User: The target is an MPN domain-containing protein from Bacillaceae.

Target sequence: MFRELRVPLNPDAGAAAAVNQKFDFYNKNVVYINRSVLNEIINHCREDLPYEACGLLSGQHGRNEMMWKIRSTEKSPTSFAMDMKQVSAALSGMKKLSQTMTGMYHSHPSAAPLPSRDDIRNFHDPAAAYFIISFANRKTSVKCFKIIDHKAFQVKFEVIR

Starting nanobody, numbered sequentially along its chain: DVQLVESGGGLVNPGGSLRLSCAASGRTFSDNVYGWFRQAPGKEREFVVAIDSGGDTDDAVSLEGRFTISRDNAKNTVYLQINSLRPEDTAVYYCASSEYYIDNIGDPGSQFEYWGQGTLVTVSS

Predicted structure:
Amino acid sequence: MFRELRVPLNPDAGAAAAVNQKFDFYNKNVVYINRSVLNEIINHCREDLPYEACGLLSGQHGRNEMMWKIRSTEKSPTSFAMDMKQVSAALSGMKKLSQTMTGMYHSHPSAAPLPSRDDIRNFHDPAAAYFIISFANRKTSVKCFKIIDHKAFQVKFEVIR
Amino acid sequence: DVQLVESGGGLVNPGGSLRLSCAASGRTFSDNVYGWFRQAPGKEREFVVAIDSGGDTDDAVSLEGRFTISRDNAKNTVYLQINSLRPEDTAVYYCASSEYYIDNIGDPGSQFEYWGQGTLVTVSS
């Protein structure tokens, strides 16, 4: 259940150097998420089965304290695309609450909780937490990543109240 | 909501063995993750061992494999087998559960949402 930090998921030629950076990054950068927010994420993702669900996270001081459900414009078990009107509304709502975007999530109804090439290519915020919820193998599992320079690094996270 | 009730604690001699039980109610047992924690007097609660819905287990390396978790889905019960008991194993032992598995969690305790009341194990010195 609890696992060591793994090598980058990106197949890039710089794997040895990225492994060293990933280990240091993992030990120094713990992501935090409120229990209620994680439960809301999982409930949303479960309700949207068999399709991929997605959304945004916000908070203060880098903590993931609020969830913003975003409609996927694709009804697909293997891909998603965020509705940009809802993204804009969520970003405006975050600003009104004096919060910043701290992360995002999406689900894999039947795939492992690992980001695809498209997930990595399409995300450009290295400070934000990237949560993937998987329902593969009749098991609900959660992994968290940071996407830096087109590479995904699994990061440790903690659930807070 | 899940309720967890531990039993099987008591006074044992060093070198002995003990099996703790955790009865789970209120939810589908087979889909949950279960774990055992312990808290010795004056110390922080520490992770002992966990088992997922598929039967895969993970244990604290410092406990040297003396602690084994198992589950019986037909009885909605989780077990902790403790072998080669030592005085330092004296603690209150807690059963815990969660509906989901968190990969690479920072604090094992934050994985678990529901907790039992605990059962005391005392190993005589």
């Amino acid at each position: 259940m609890f696992r060591e930090l793994r090598v980058p998921l990106n197949p890039d030629a710089g794997a040895a150097a990225a492994v060293n950076q990933k280990f240091d990054f993992y030990n120094k950068n713990v992501v935090y998420i409120n229990r209620s927010v994680l439960n809301e994420i999982i409930n949303h993702c479960r309700e949207d089965l068999p399709y991929e669900a997605c959304g945004l996270l916000s908070g203060q001081h880098g903590r993931n304290e609020m969830m913003w459900k975003i409609r996927s414009t694709e009804k697909s078990p293997t891909s998603f695309a965020m509705d940009m009107k809802q993204v804009s509304a969520a970003l405006s709502g975050m600003k009104k609450l004096s919060q910043t975007m701290t992360g995002m999530y999406h689900s894999h109804p039947s795939a492992a909780p690992l980001p695809s090439r498209d997930d990595i290519r399409n995300f450009h915020d290295p400070a934000a937490a990237y949560f993937i919820i998987s329902f593969a193998n009749r098991k609900t599992s959660v992994k968290c990543f940071k996407i830096i320079d087109h590479k995904a690094f699994q990061v440790k996270f903690e659930v807070i109240r | 909501d899940v309720q967890l009730v531990e039993s099987g604690g008591g006074l044992v001699n060093p070198g002995g063995s003990l099996r703790l039980s955790c009865a789970a109610s209120g939810r589908t047992f087979s889909d949950n993750v279960y774990g055992w924690f312990r808290q010795a007097p004056g110390k922080e609660r520490e992770f002992v061992v966990a088992i997922d819905s598929g039967g895969d287990t993970d244990d604290a390396v410092s406990l040297e494999g003396r602690f084994t978790i198992s589950r019986d889905n037909a009885k909605n019960t989780v077990y902790l087998q403790i072998n080669s008991l030592r005085p330092e194993d004296t603690a209150v032992y807690y059963c815990a559960s969660s509906e989901y598995y968190i990969d690479n969690i920072g604090d094992p305790g934050s994985q678990f949402e529901y907790w039992g009341q605990g059962t005391l194990v005392t190993v005589s010195s």

Model: All structures and changes in binding described here are computed predictions, not measurements.

User: What does N104->Y in the binder's CDR3 do?

Model: It is predicted to impair binding severely. N104 hydrogen-bonds to the target's Y26 and rests against both that residue and K156. With tyrosine there is no reliable model of the complex, so poor accommodation of the larger ring is only an inference. The starting design remains the incumbent.

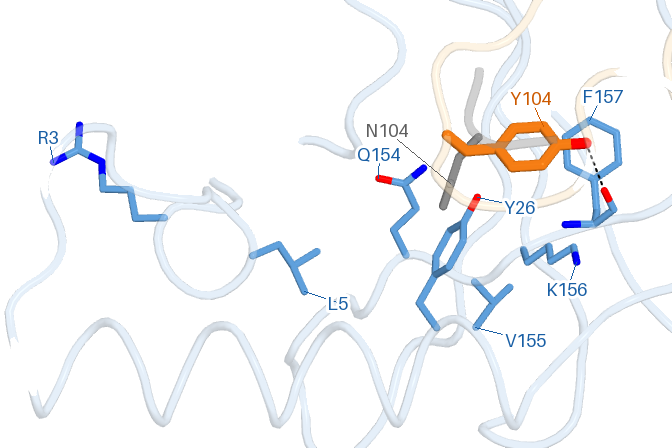
N104->Y near target Y26, Q154 and K156, with the old side chain gray, the new one orange and target residues blue. These views use one predicted model apiece and draw its polar contacts as dashes; the description keeps to bonds found in a majority of the models.

User: And G106->E/Q111->N, both in CDR3?

Model: The pair brings a large predicted loss. G106 makes a backbone hydrogen bond with target F157, and Q111 lies against target F2. The variant cannot be placed with confidence. Glutamate may crowd the backbone pairing or repel the target's E158, but the two substitutions are not separated.

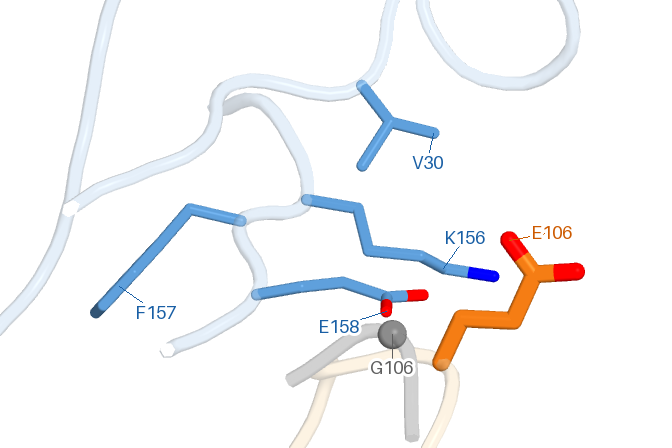
G106->E laid onto the incumbent's pose, near target V30, F157 and E158.

User: How does D58->H in CDR2 fare?

Model: Predicted binding is about unchanged, and D58 stays. Histidine gives up the hydrogen bond to the backbone of target F2 and finds no lasting partner. New contacts from binder D107 to target E158 and from binder S110 to target V159 may compensate.

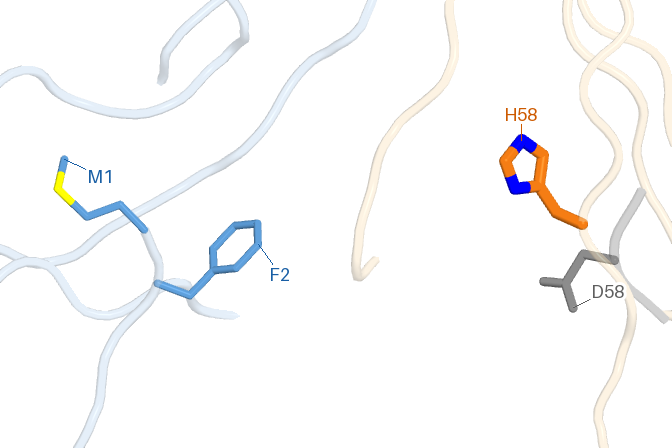
D58->H beside target M1 and F2.

User: What about pairing it with a CDR3 substitution, as D58->H/I105->E?

Model: This variant comes out behind in the prediction. Its placement is uncertain, so its contacts cannot be read. Since D58->H alone is neutral, suspicion falls on I105->E, which puts a charge where a hydrophobic side chain lies against target F2.

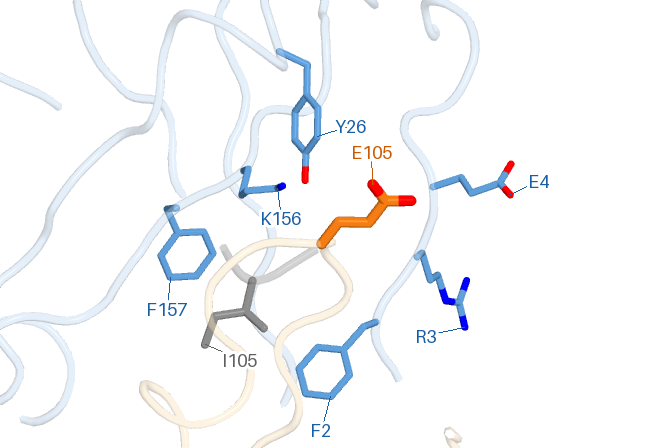
I105->E overlaid on the incumbent's pose, near target F2, E4 and F157.

User: What happens with I102->L in CDR3?

Model: It is predicted to improve binding, and the variant becomes the incumbent. Isoleucine touches the target's L38 and F157; leucine keeps both and also reaches V142. Binder N104 gains a backbone hydrogen bond with target F157, and binder I105 now rests on that residue too. Moving the side chain's branch one carbon outward probably suits this hydrophobic patch and lets the neighboring loop settle.

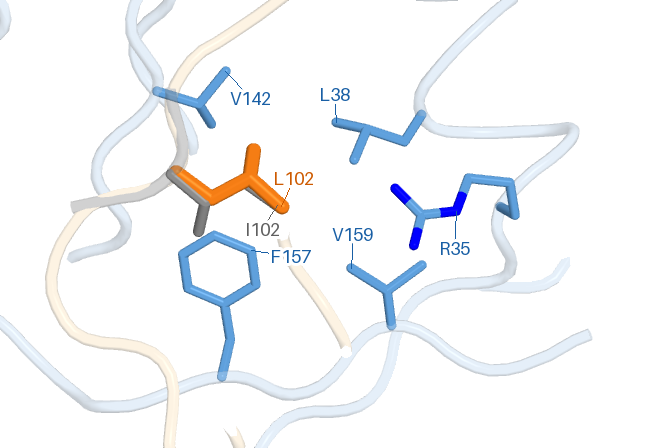
I102->L among target L38, V142 and F157.

User: How about T57->P/L102->I, in CDR2 and CDR3?

Model: The predicted loss is large. Back as isoleucine, residue 102 loses target L38 and V142, keeping only F157. Binder N104 loses its bonds to the backbone of target V155 and F157, and binder I105 leaves F157. The reversal probably accounts for some of this. Position 57 has no stable target contact either way, so the contacts do not explain any added cost of proline.

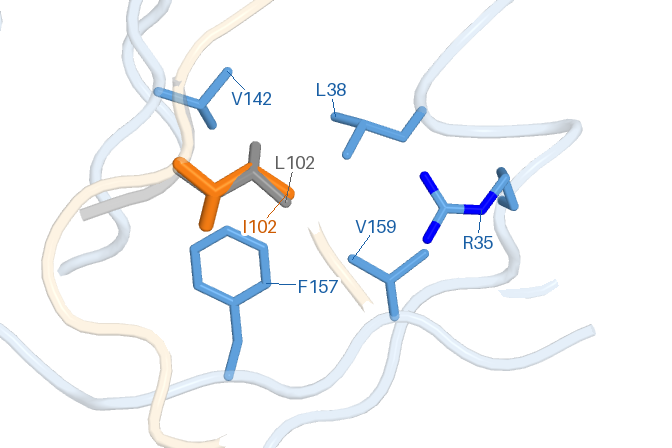
L102->I with target L38, V142 and F157.

User: And Y101->F/I105->M, within CDR3?

Model: Together they are predicted to impair binding greatly. Y101 pairs its backbone with the target's T140 and V142 and lies against S141, while binder I105 contacts target F157. The variant removes a hydroxyl and trades a branched side chain for a flexible one, but it yields no dependable structure, and neither substitution can be singled out.

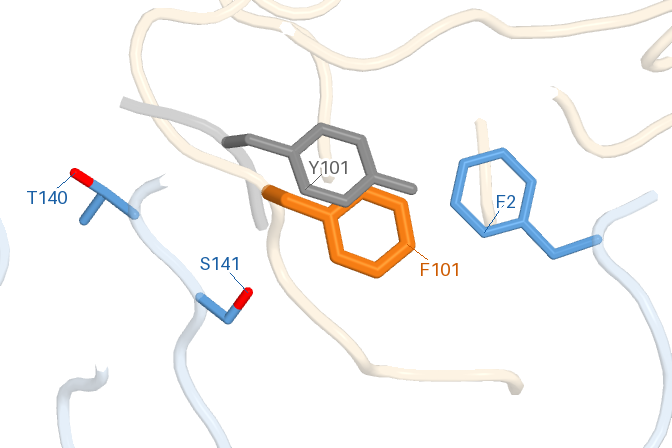
Y101->F near target F2, T140 and S141.

User: What does N104->S do?

Model: It comes out far behind in the prediction. In the incumbent, N104 lies against the target's Q154 and K156 and hydrogen-bonds to the backbone of V155. Serine keeps the backbone bond with target F157 and bonds to Q154, but loses the packing and the V155 bond. With tyrosine also unfavorable, the site seems to suit asparagine's particular size and amide group.

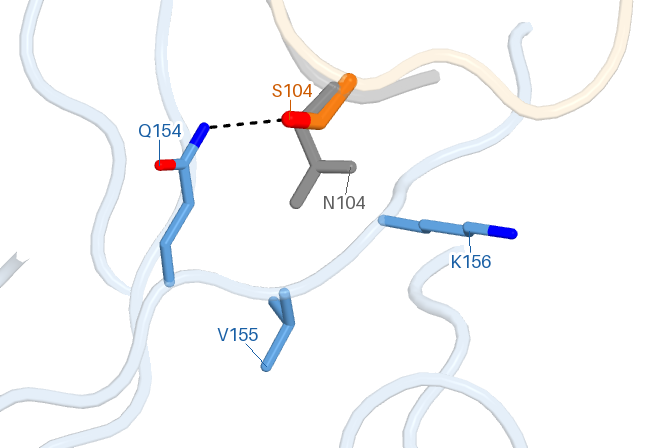
N104->S beside target Q154, V155 and K156.

User: What about I105->V?

Model: Predicted binding stays level, so the incumbent is unchanged. Valine keeps the contact with target F157 and also touches target F2. A branched hydrophobic side chain one carbon smaller apparently does the same job.

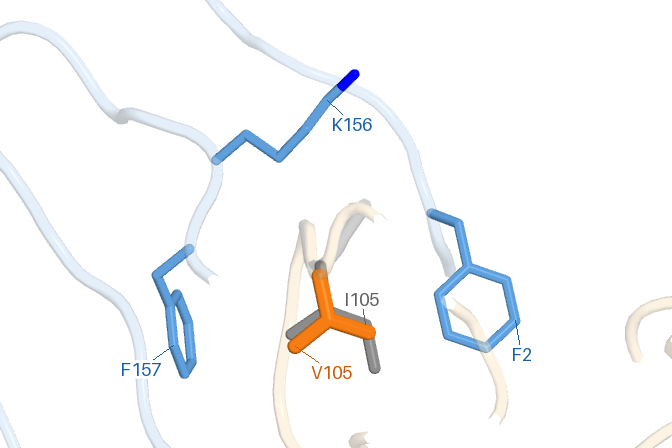
I105->V near target F2, K156 and F157.

User: And G106->P?

Model: A large predicted loss follows. The backbone of G106 hydrogen-bonds with target F157 and E158. Proline has no amide hydrogen and restricts the backbone's shape, so it plausibly disrupts that pairing, though the modelled complex is too uncertain to show it.

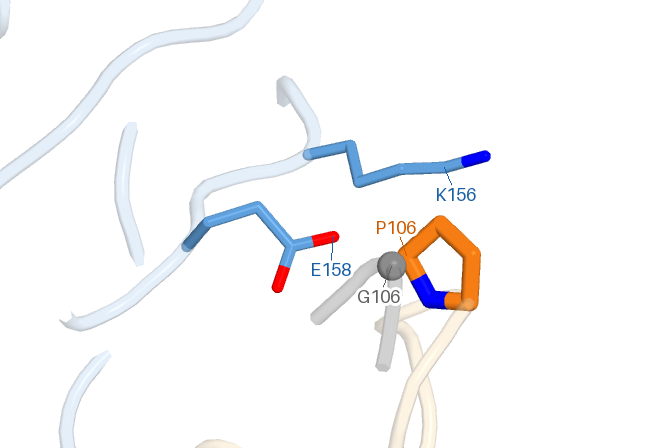
G106->P placed on the incumbent's pose, near target K156 and E158.

User: How does the CDR3 pair D103->I/I105->E do?

Model: It is predicted to impair binding sharply. D103 forms a salt bridge with target K143 and pairs its backbone with target V142, while I105 rests on target F157. Isoleucine cannot make the salt bridge, and glutamate is a poor match for an aromatic surface. Either could be responsible, and no trustworthy bound arrangement emerges.

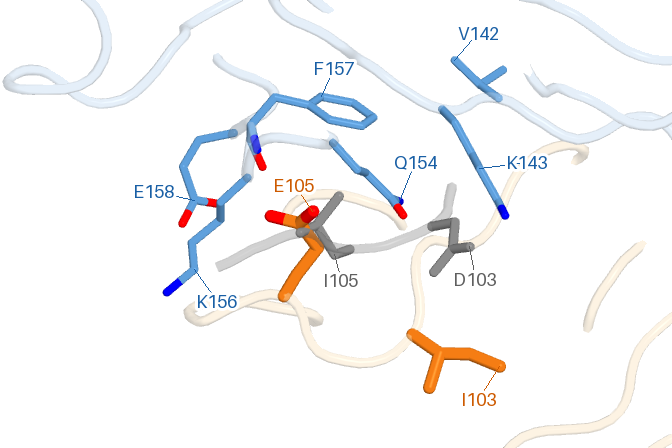
D103->I/I105->E laid onto the incumbent's pose, near target V142, K143 and F157.

User: What about L102->I/G109->Q, also in CDR3?

Model: The prediction puts it behind the incumbent. Residue 102 loses target V142, and binder N104 and I105 again lose their contacts with target F157, along with the bond from N104 to target V155. G109 only grazes target R35, and glutamine finds no steady partner. A new hydrogen bond from binder D31 to target T140 does not make up the difference. Losing leucine is the likeliest cause.

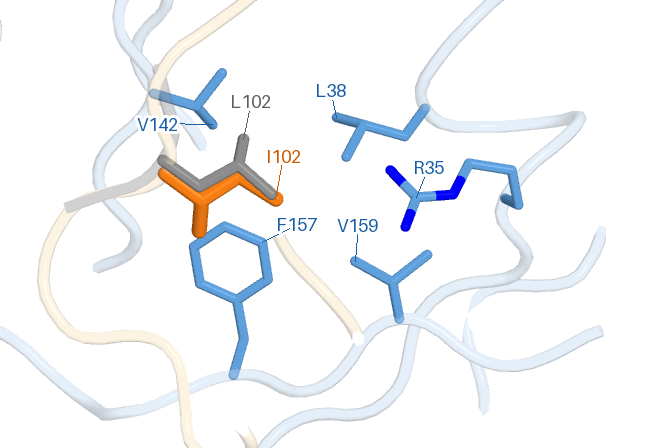
L102->I amid target R35, L38, V142 and F157.

User: What comes of I105->V/G106->A?

Model: This is a predicted gain, and both substitutions pass into the new incumbent. V105 still rests on target F157. A106 keeps the backbone bond with F157, gives up the one to target E158, and adds contact with target V30. Binder S110 gains a hydrogen bond to the backbone of target V159, while binder E113 eases off target R35.

Since I105->V alone is neutral, alanine probably makes the difference, by itself or together with valine. Its methyl group may steady the loop while being smaller than glutamate and keeping the amide hydrogen that proline lacks.

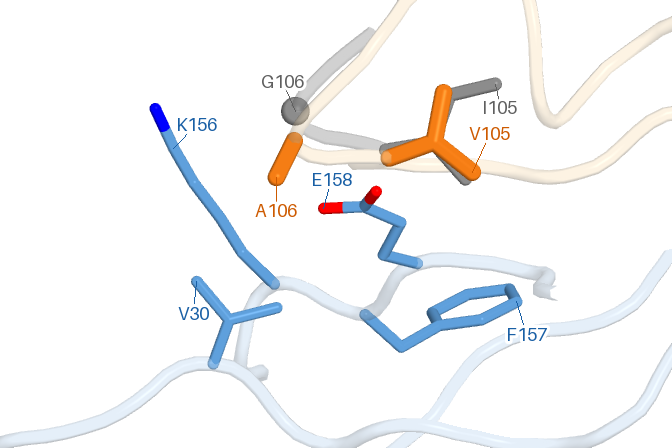
I105->V/G106->A near target V30, F157 and E158.

User: And Y101->L/E113->V, toward the two ends of CDR3?

Model: That variant comes out far behind in the prediction. L101 keeps the backbone bonds with the target's T140 and V142 and the contact with S141, but loses K139. Binder position 113 makes only glancing contact before and after. Binder A106 loses target V30 and binder F112 loses its backbone bond to target R35, although binder D56 gains a salt bridge with target K139. The tyrosine ring may cover this strand better, but its share is not isolated.

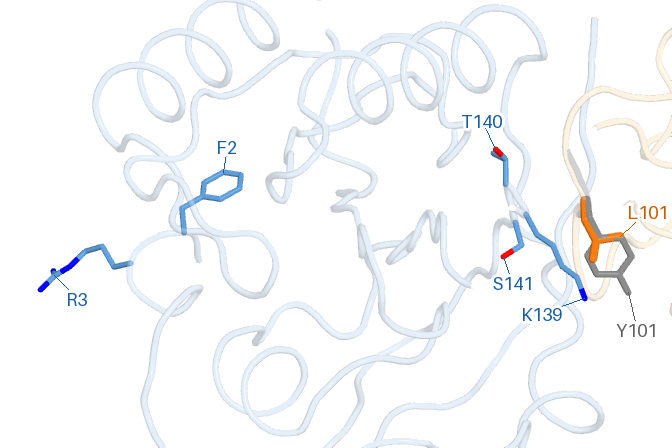
Y101->L beside target K139, T140 and S141.

User: What does S110->G in CDR3 do?

Model: It makes little difference to predicted binding, and S110 is retained. Glycine keeps the backbone bond to target R35 but loses serine's hydrogen bond and packing with target V159. Binder A106 shifts its contact from target V30 to E158. This suggests that neither the V159 contacts nor the V30 contact is essential.

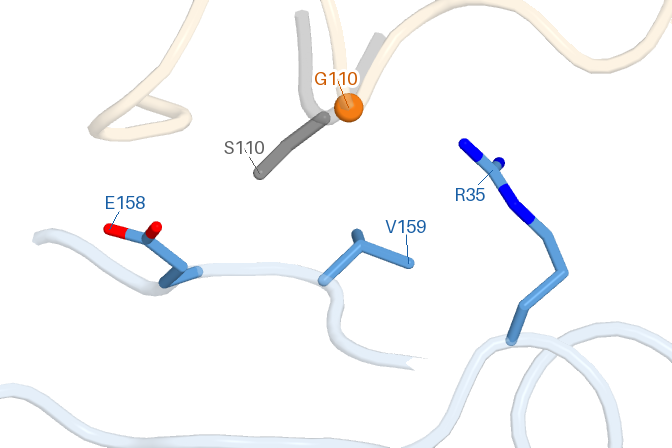
S110->G near target R35, E158 and V159.

User: Which design is best overall, and what does this target want from a binder?

Model: The best carries I102->L/I105->V/G106->A. It comes out far ahead of the starting design in the prediction, with moderate confidence in its modelled interface.

Its sequence: DVQLVESGGGLVNPGGSLRLSCAASGRTFSDNVYGWFRQAPGKEREFVVAIDSGGDTDDAVSLEGRFTISRDNAKNTVYLQINSLRPEDTAVYYCASSEYYLDNVADPGSQFEYWGQGTLVTVSS

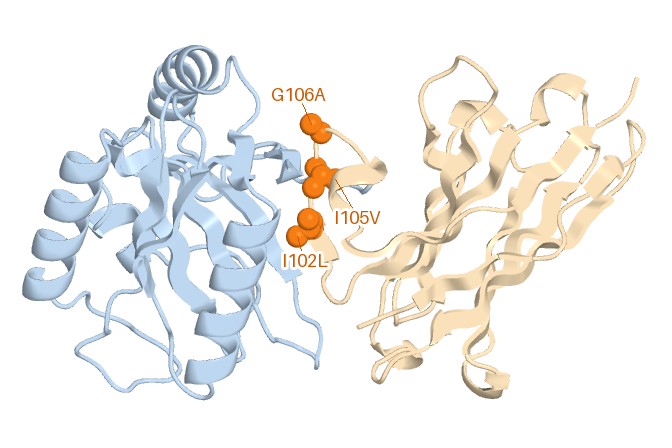
The whole final complex, with the target pale blue, the binder pale orange and the side chains from I102->L/I105->V/G106->A as orange spheres.

The predictions favor a CDR3 that pairs its backbone with two stretches of the target: binder 101 and 103 with target T140 and V142, and binder 104 and 106 with target F157. Hydrophobic side chains support that pairing. Leucine is preferred to isoleucine at 102, against target L38, V142 and F157, while either valine or isoleucine serves at 105. Alanine is favored at 106, at least alongside V105.

Around that core, the predictions favor asparagine at 104. They also support keeping tyrosine at 101 and aspartate at 103, opposite target K143, though both are changed only in paired substitutions. Binder Y100 hydrogen-bonds to the target's R35 and N39 and covers L38, I42 and T140, but no variant tests it. Binder positions 58 and 110 tolerate histidine and glycine, respectively.

The substitutions to avoid, on these predictions, are tyrosine or serine at 104, proline at 106, and probably glutamate at 105 or 106, all in the segment that runs along the target's F157.